# Exploring a nanobody interface with importin beta-like SAD2

The target is importin beta-like SAD2 isoform X1 from the morning glory Ipomoea nil, possibly just one domain of it. The site is a mostly helical surface that mixes acidic, aromatic and aliphatic side chains.

Target sequence: MNEVENEDLVSTLETIVDKFGEEMAPYALGLCQNLAAAFWKCINTAEADDPGALAAVGCLRAISTILESVSRLPHLFEQIEPTLFPIMRRMLTSDGQDVYEEVLEIVSYMTFYSPKISMNMWSLWPLMMEALADGAIDYFPNILVPLDNYMSRSTEHDLNYHG

Starting nanobody: QVQLQESGGGLVQAGGSLRLSCAASGNTLIINAMGWYRQAPGKEREFVAAIIPSGSTFYADSVKGRFTISRDNAKNTVYLQMNSLKPEDTAVYYCASLVRRYWGQGTQVTVSS

Folding the sequences together gives this model.
């Protein structure tokens, strides 16, 4: 019941964010905070079967839509990161099998658009490597993009030191 | 407002070549992280090739050495050059973003023996 309401709300949010774009910027942090709270509620109340996974997926997809809409405002990514980092860290383990694709999408936006990759975001790199080694082959196309983002930022870092 | 449009499909004899195009619009991350997928009649859609923002390319084993993915950043267009075509390459080919599900309409490729 709450899962169906959450899916309708998430779909409505995606439509509104798509329509208004960067005009959502003043609300982006607050919306991400609310969606993250809803995500944790879905995860913490989910049963062994899959009743909460659809609502959790919806929350993450809505977060990604917000990140896409404010992609030209890199400073917001630094402000939003503390809200999203616990989700990314927790879900890049075996706990996150049902939402790996959605989490990888969020990591892609954070690593591509942020002004730089923070120490917290760098700490996600070994988790992604462990996921890939442990059978993330099913996510191979999805993991390519965040990996490329990390490697590009590492290369820029090395070039700046030598330049 | 991501939009993808495939073109370049058609009928070709085995051993021939085709070049598919995918014109893309959207944000920079999405349009620079693109792939080709295909779906043959009665089968599931399968990965064919990808190009990621760094320019690195990836291919399914069944097409390595025969297909080449490339990108023209000035035109926001991704290409799939298909050489040495075989009847089993017959499918509807779709371009798509690797980051989020944005699919084109597909273009039919038919390889006759």
């Amino acid at each position: 019941m709450n899962e169906v309401e959450n899916e309708d709300l998430v779909s409505t949010l995606e439509t509104i964010v798509d329509k208004f774009g960067e005009e959502m910027a003043p609300y982006a942090l607050g919306l991400c905070q609310n969606l993250a709270a809803a995500f944790w509620k879905c995860i913490n109340t989910a049963e062994a079967d899959d009743p909460g996974a659809l609502a959790a997926v919806g929350c993450l997809r809505a977060i990604s839509t917000i990140l896409e809409s404010v992609s030209r405002l890199p400073h917001l990514f630094e402000q939003i990161e503390p809200t999203l980092f616990p989700i990314m860290r927790r879900m890049l383990t075996s706990d996150g099998q049902d939402v790996y694709e959605e989490v990888l999408e969020i990591v892609s936006y954070m690593t591509f658009y942020s002004p730089k990759i923070s120490m917290n975001m760098w700490s996600l790199w070994p988790l992604m490597m462990e996921a890939l080694a442990d059978g993330a082959i099913d996510y191979f196309p999805n993991i390519l993009v965040p990996l490329d983002n990390y490697m590009s930022r590492s290369t820029e870092h090395d070039l700046n030191y030598h330049g | 407002q991501v939009q993808l449009q495939e073109s370049g499909g058609g009928l070709v004899q085995a051993g021939g070549s085709l070049r598919l195009s995918c014109a893309a619009s959207g944000n920079t991350l999405i349009i620079n992280a693109m792939g080709w997928y295909r779906q043959a009649p009665g089968k599931e859609r399968e990965f064919v090739a990808a190009i990621i923002p760094s320019g690195s390319t990836f291919y399914a084993d069944s097409v390595k050495g025969r297909f080449t993915i490339s990108r023209d950043n000035a035109k926001n267009t991704v290409y799939l050059q298909m050489n040495s075509l075989k009847p089993e390459d017959t499918a509807v080919y779709y371009c798509a973003s690797l980051v989020r599900r944005y699919w084109g309409q597909g273009t039919q490729v038919t390889v006759s023996s």

All structures and binding effects here come from a prediction model, and none is measured. Numbering is sequential along each chain, without an antibody scheme. Each mutant is built from and compared with the template, the best design so far.

## Ile30→Leu + Ala33→Asn

In the binder's CDR1 loop, Ile30 grazes target Glu68 and Tyr109, while Ala33 rests on target Val145. The mutant is predicted to bind far worse. It has no reliable placement, and the contacts do not explain so large a loss.

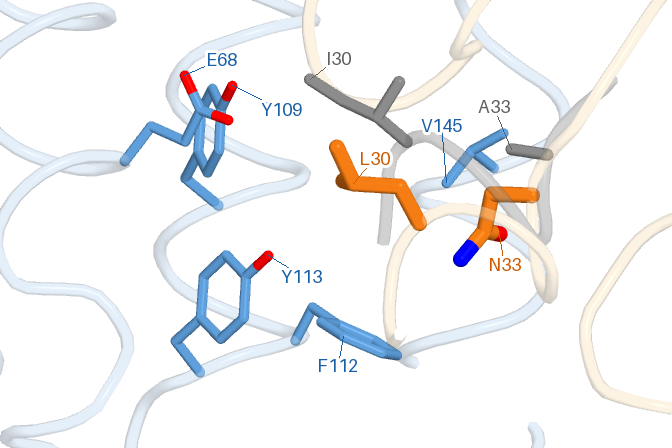
Ile30→Leu and Ala33→Asn near target Glu68, Tyr109 and Val145, with old side chains gray, new ones orange and target residues blue. Only one of the repeated predictions is pictured each time, with dashes for its possible hydrogen bonds; only those that persist from model to model count as bonds in the text.

## Leu29→Met + Ala33→Met

Binder Leu29 nestles among target Ser108, Tyr109, Phe112 and Tyr113, its backbone hydrogen-bonding to Tyr113. Binder Ala33 meets target Val145. This pair scores far below the template, with no dependable pose. Methionine may fit the aromatic patch less snugly than branched leucine, or crowd position 33.

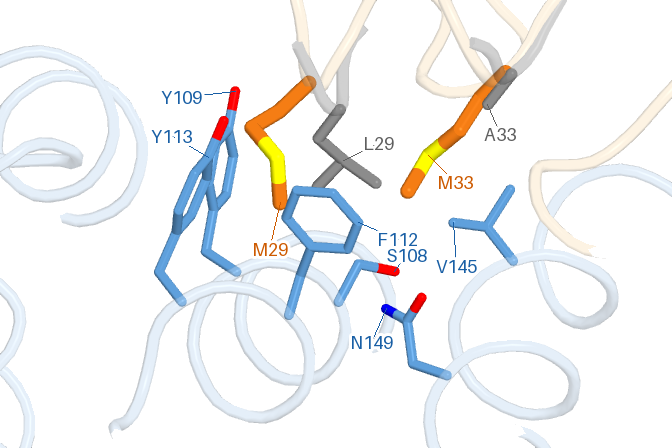
Leu29→Met and Ala33→Met overlaid on the template's pose, near target Tyr109, Phe112 and Val145.

## Asn27→Ile + Leu98→Ile

Binder Asn27 hydrogen-bonds to target Glu68 and Tyr113, and Leu98 in CDR3 leans on target Val145. The result is a much poorer predicted binder of uncertain orientation. Isoleucine cannot supply asparagine's side-chain hydrogen bonds, and its branching near the backbone may suit position 98 badly.

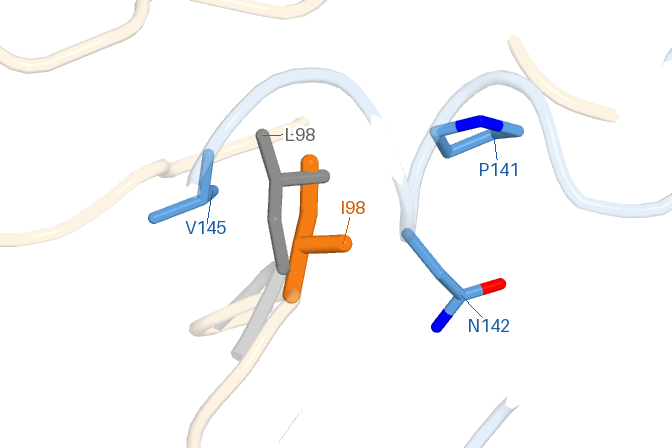
Leu98→Ile overlaid near target Pro141, Asn142 and Val145.

## Asn27→Asp + Ser54→Glu

Binder Asn27 bonds to target Glu68 and Tyr113, while Ser54 in CDR2 hydrogen-bonds to target Asp148 through backbone and side chain. The replacements are predicted to be strongly deleterious. No convincing complex forms, plausibly because each puts a negative charge beside a target carboxylate.

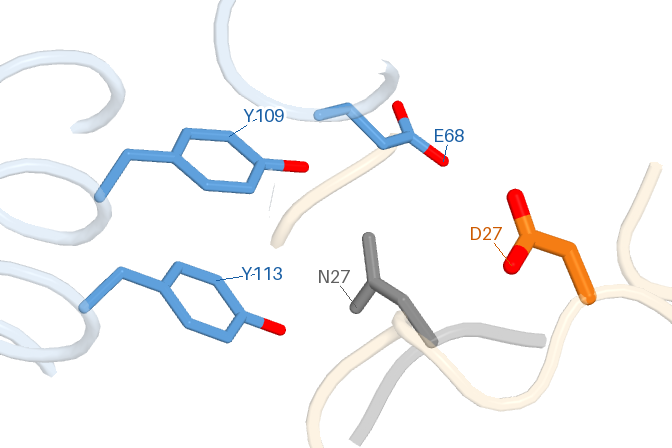
Asn27→Asp overlaid near target Glu68, Tyr109 and Tyr113.

## Thr28→Pro + Phe58→Tyr + Arg101→Gly

The binder's Thr28 lies against target Phe112, its Phe58 covers target Phe140 and Leu144, and its Arg101 just reaches target Glu101. The mutant scores below the template, which remains the starting design.

Pro28 brushes target Tyr113, Tyr58 keeps only Leu144, and Gly101 has no steady partner, although binder Asn27 gains a hydrogen bond to target Ser71. Reduced packing or the loss of a positive charge near an acid may be responsible.

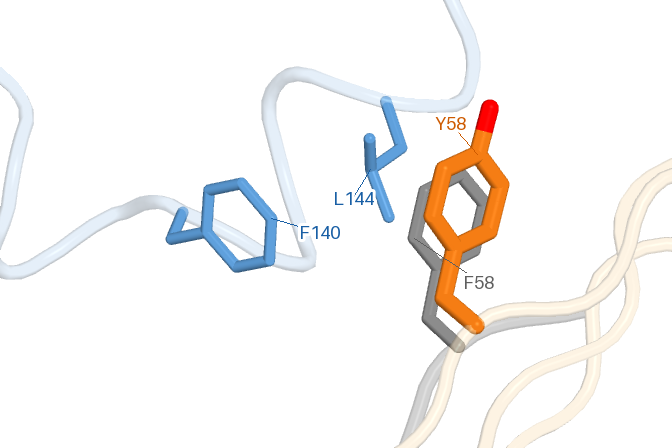
Phe58→Tyr beside target Phe140 and Leu144.

## Thr28→Pro + Ile30→Leu

Binder Thr28 contacts target Phe112, and Ile30 skims target Glu68 and Tyr109. This combination is predicted to bind better and becomes the template.

Both new side chains touch only lightly, Pro28 at target Tyr113 and Leu30 at its predecessor's partners. Binder Phe47 and Val99 gain packing against target Pro141 and Ser108, respectively, while binder Leu29 loses its backbone hydrogen bond. The benefit may be indirect, perhaps from a reshaped or stiffer CDR1.

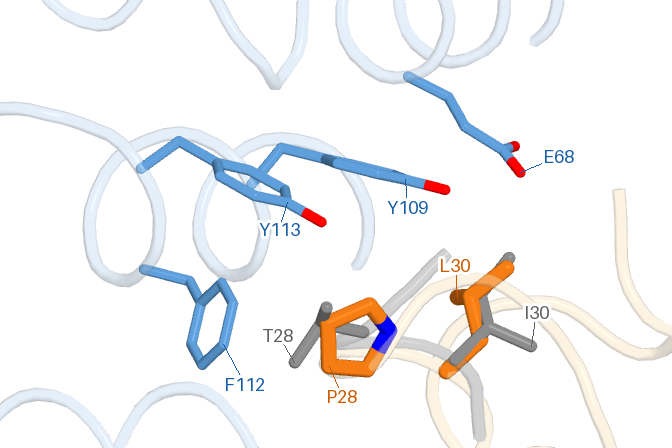
Thr28→Pro and Ile30→Leu beside target Glu68, Tyr109, Phe112 and Tyr113.

## Pro53→Leu + Leu98→Gly

Binder Pro53 makes glancing contact with target Asp148, and Leu98 covers target Val145. Predicted binding is much worse, and the nanobody cannot be placed reliably. Glycine removes a hydrophobic side chain and may loosen CDR3, while leucine could be too bulky at position 53.

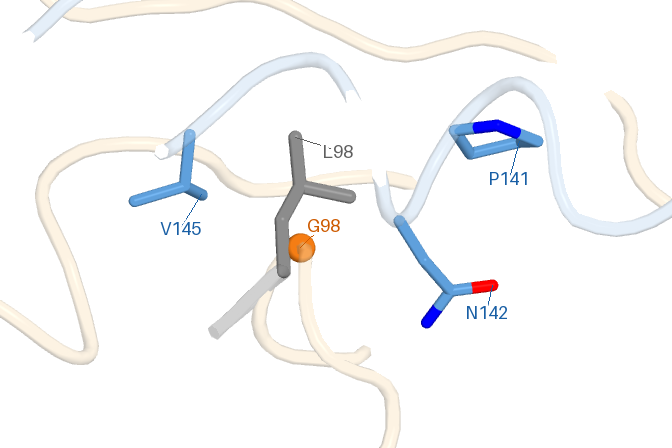
Leu98→Gly beside target Pro141, Asn142 and Val145.

## Ser54→Asn + Leu98→Arg

Binder Ser54 hydrogen-bonds to target Asp148, while Leu98 sits against target Val145. The mutant falls far below the template in score and lacks a trustworthy pose. Arginine probably matches the nonpolar valine poorly, and asparagine may not reproduce serine's bonding geometry.

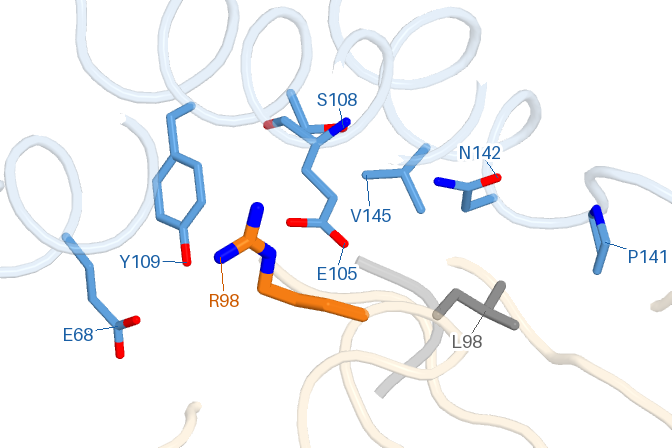
Leu98→Arg overlaid near target Glu105, Pro141 and Val145.

## Ser54→Thr + Phe58→Leu

In CDR2, Ser54 bonds to target Asp148 and Phe58 presses on target Leu144. Together the replacements are predicted to be highly deleterious, leaving the binding mode unresolved. Threonine keeps a hydroxyl, so its extra methyl group or the missing ring at position 58 may be the problem.

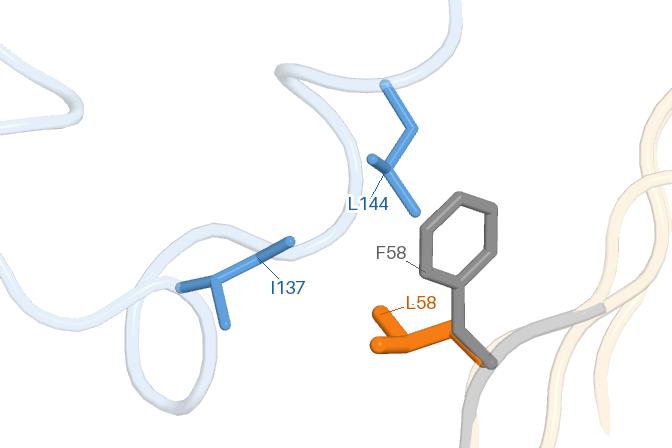
Phe58→Leu overlaid near target Ile137 and Leu144.

## Pro53→Gly + Phe58→Tyr

Binder Pro53 grazes target Asp148, and Phe58 rests on target Leu144. The mutant is a better predicted binder, so both replacements are carried forward.

Gly53 still touches Asp148 lightly, Tyr58 reaches target Ile137 as well as Leu144, and binder Leu29 regains its backbone bond to target Tyr113. Glycine may let CDR2 settle while tyrosine preserves aromatic packing. With Pro28 and Tyr58 both accepted, suspicion for their earlier setback falls on Arg101→Gly, though it is not tested alone.

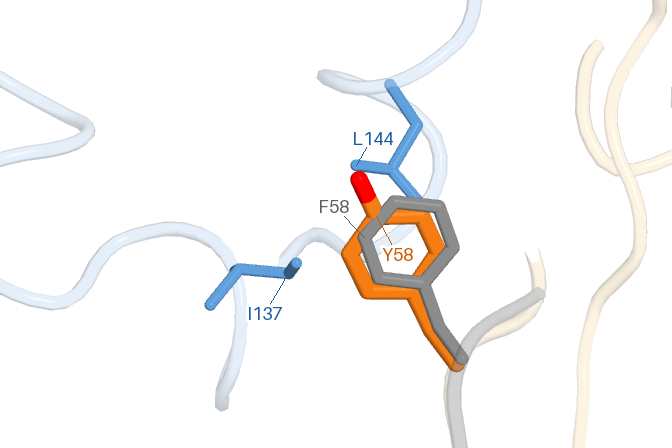
Phe58→Tyr beside target Ile137 and Leu144.

## Asn32→Ala + Ala33→Asn + Ile52→Leu

The binder's Asn32 brushes target Phe112, its Ala33 meets target Val145, and its Ile52 lies against target Leu144 and Asp148. This mutant scores above the template and takes its place.

Ala32 makes no lasting contact, while Asn33 and Leu52 keep their predecessors' partners, so the contacts leave the gain unexplained. Leu30 and Asn33, strongly unfavorable as a pair in the starting design, now coexist, suggesting that their effect depends on the surrounding sequence.

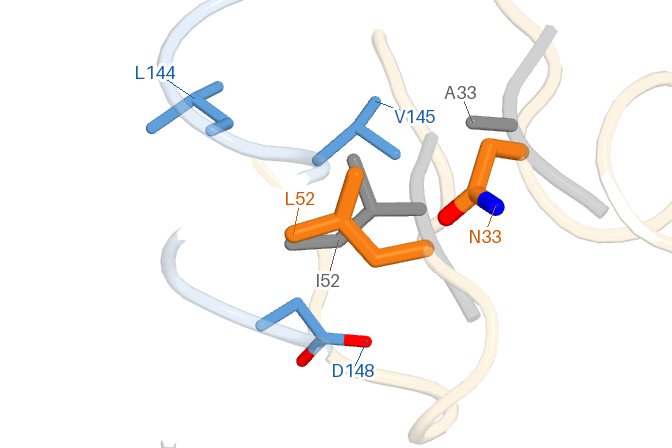
Ile52→Leu and Ala33→Asn beside target Leu144, Val145 and Asp148.

## Leu52→Asp + Ser54→Asn

Binder Leu52 spans target Leu144 and Asp148, and binder Ser54 hydrogen-bonds to that same aspartate. The mutant is predicted to bind much worse, with no credible docking. Aspartate at position 52 likely trades hydrophobic contact for charge repulsion, and Asn54 may add to the cost.

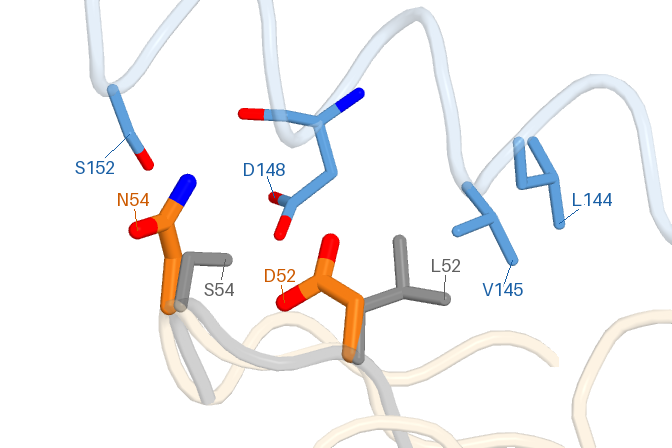
Leu52→Asp and Ser54→Asn overlaid near target Leu144, Asp148 and Ser152.

## Asn27→Met + Leu52→Arg + Gly53→His

Binder Asn27 now touches target Glu68 and hydrogen-bonds to target Ser71 and Tyr113. In CDR2, Leu52 contacts target Leu144 and Asp148, and the Gly53 backbone bonds to Asp148. This is a far poorer predicted binder, and its position is uncertain. Methionine gives up polar bonding, while the larger CDR2 residues may crowd the target helix.

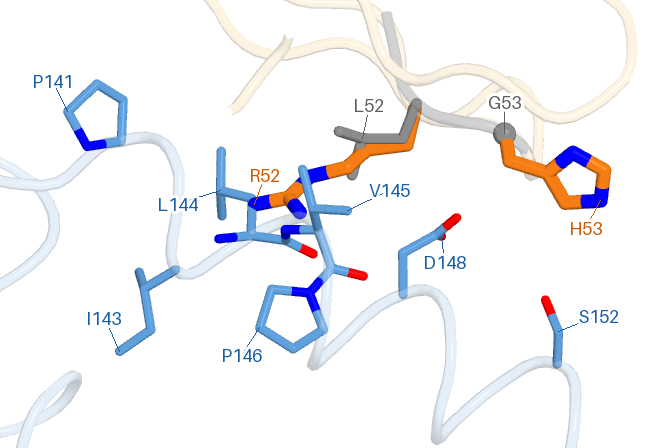
Leu52→Arg and Gly53→His overlaid near target Leu144, Val145 and Asp148.

## Ser54→Phe + Tyr102→Gln

Binder Ser54 and Tyr102 hydrogen-bond to target Asp148 and Glu14, respectively. The pair scores far below the template.

Phe54 keeps the backbone bond and contacts target Phe112, Asp148, Asn149 and Ser152, but serine's hydroxyl bond is gone and Gln102 finds no stable partner. Binder Gly53 also loses its bond to Asp148, and binder Arg100 its bonds to target Thr65 and the Arg61 backbone. Added packing apparently cannot repay the lost polar network.

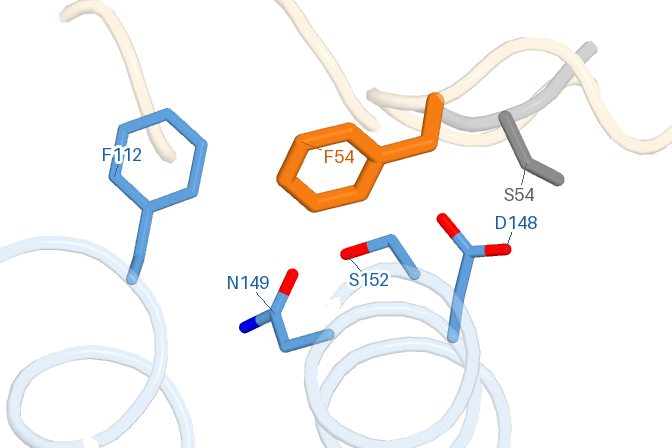
Ser54→Phe beside target Phe112, Asp148, Asn149 and Ser152.

## Leu29→Ile + Val99→Gln

Binder Leu29 fits among target Ser108, Tyr109, Phe112 and Tyr113, while Val99 in CDR3 bridges target Ser108 and Val145. The change is predicted to be severely deleterious.

Ile29 retains only the packing against Phe112 and Tyr113, without the backbone bond. Gln99 hydrogen-bonds to Ser108 and touches Tyr109 but leaves Val145, and binder Arg100 loses its bond to the target's Arg61 backbone. Precise nonpolar shape seems to matter more here than an extra hydrogen bond.

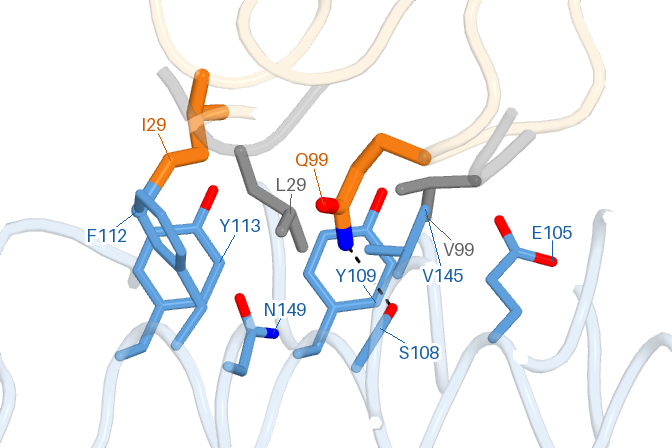
Leu29→Ile and Val99→Gln beside target Ser108, Tyr109, Phe112, Tyr113 and Val145.

## Asn33→Asp + Arg101→Asn

Binder Asn33 rests on target Val145, and binder Arg101 now forms a salt bridge with target Glu101. The mutant is predicted to bind far worse and has no well-defined pose. Both replacements make the binder more negative, which probably suits this acidic surface poorly.

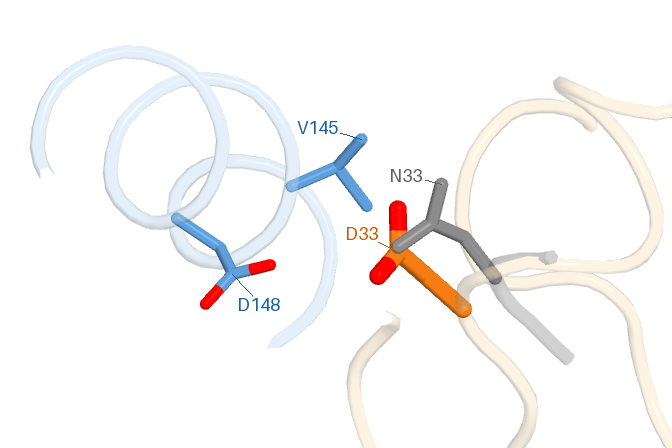
Asn33→Asp beside target Val145 and Asp148.

## What the target wants from a binder

The best design combines Thr28→Pro + Ile30→Leu + Asn32→Ala + Ala33→Asn + Ile52→Leu + Pro53→Gly + Phe58→Tyr. It is a far better predicted binder than the start, with a confidently modelled interface.

Its sequence: QVQLQESGGGLVQAGGSLRLSCAASGNPLLIANMGWYRQAPGKEREFVAAILGSGSTYYADSVKGRFTISRDNAKNTVYLQMNSLKPEDTAVYYCASLVRRYWGQGTQVTVSS

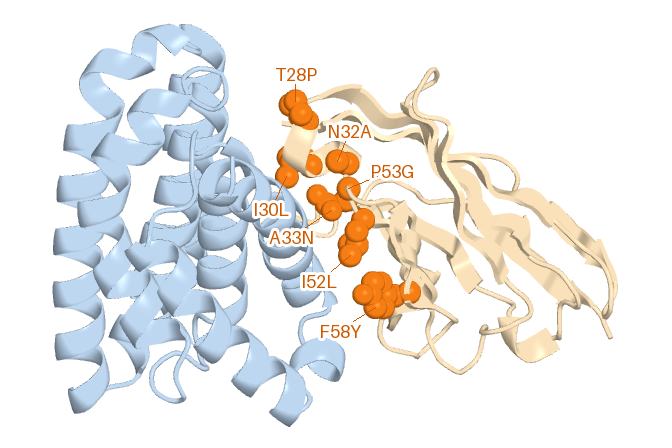
The whole final complex, with the target pale blue, the binder pale orange and side chains that differ from the start as orange spheres.

Because the replacements come in groups, individual preferences are inferences. The predictions favor a closely fitted hydrophobic center: binder Leu29 against target Tyr109, Phe112 and Tyr113, binder Leu98 and Val99 on target Val145, and binder Leu52 and an aromatic residue 58 on target Leu144. Framework Phe47 extends this to target Pro141.

Around that center, they favor compact, neutral residues, with binder Asn27 bonding to target Ser71 and Tyr113, and binder Gly53 and Ser54 to target Asp148. CDR3 serves the other acids: Arg100, never varied, pairs with target Glu14, Glu68 and Glu105, Arg101 pairs with target Glu101, and Tyr102 hydrogen-bonds to target Glu14.

The predictions disfavor new acids near target carboxylates, extra bulk at binder positions 53 and 54, and charged or polar residues at 52, 98 and 99. Even conservative swaps of binder Leu29 or Leu98 appear only in much poorer predicted binders.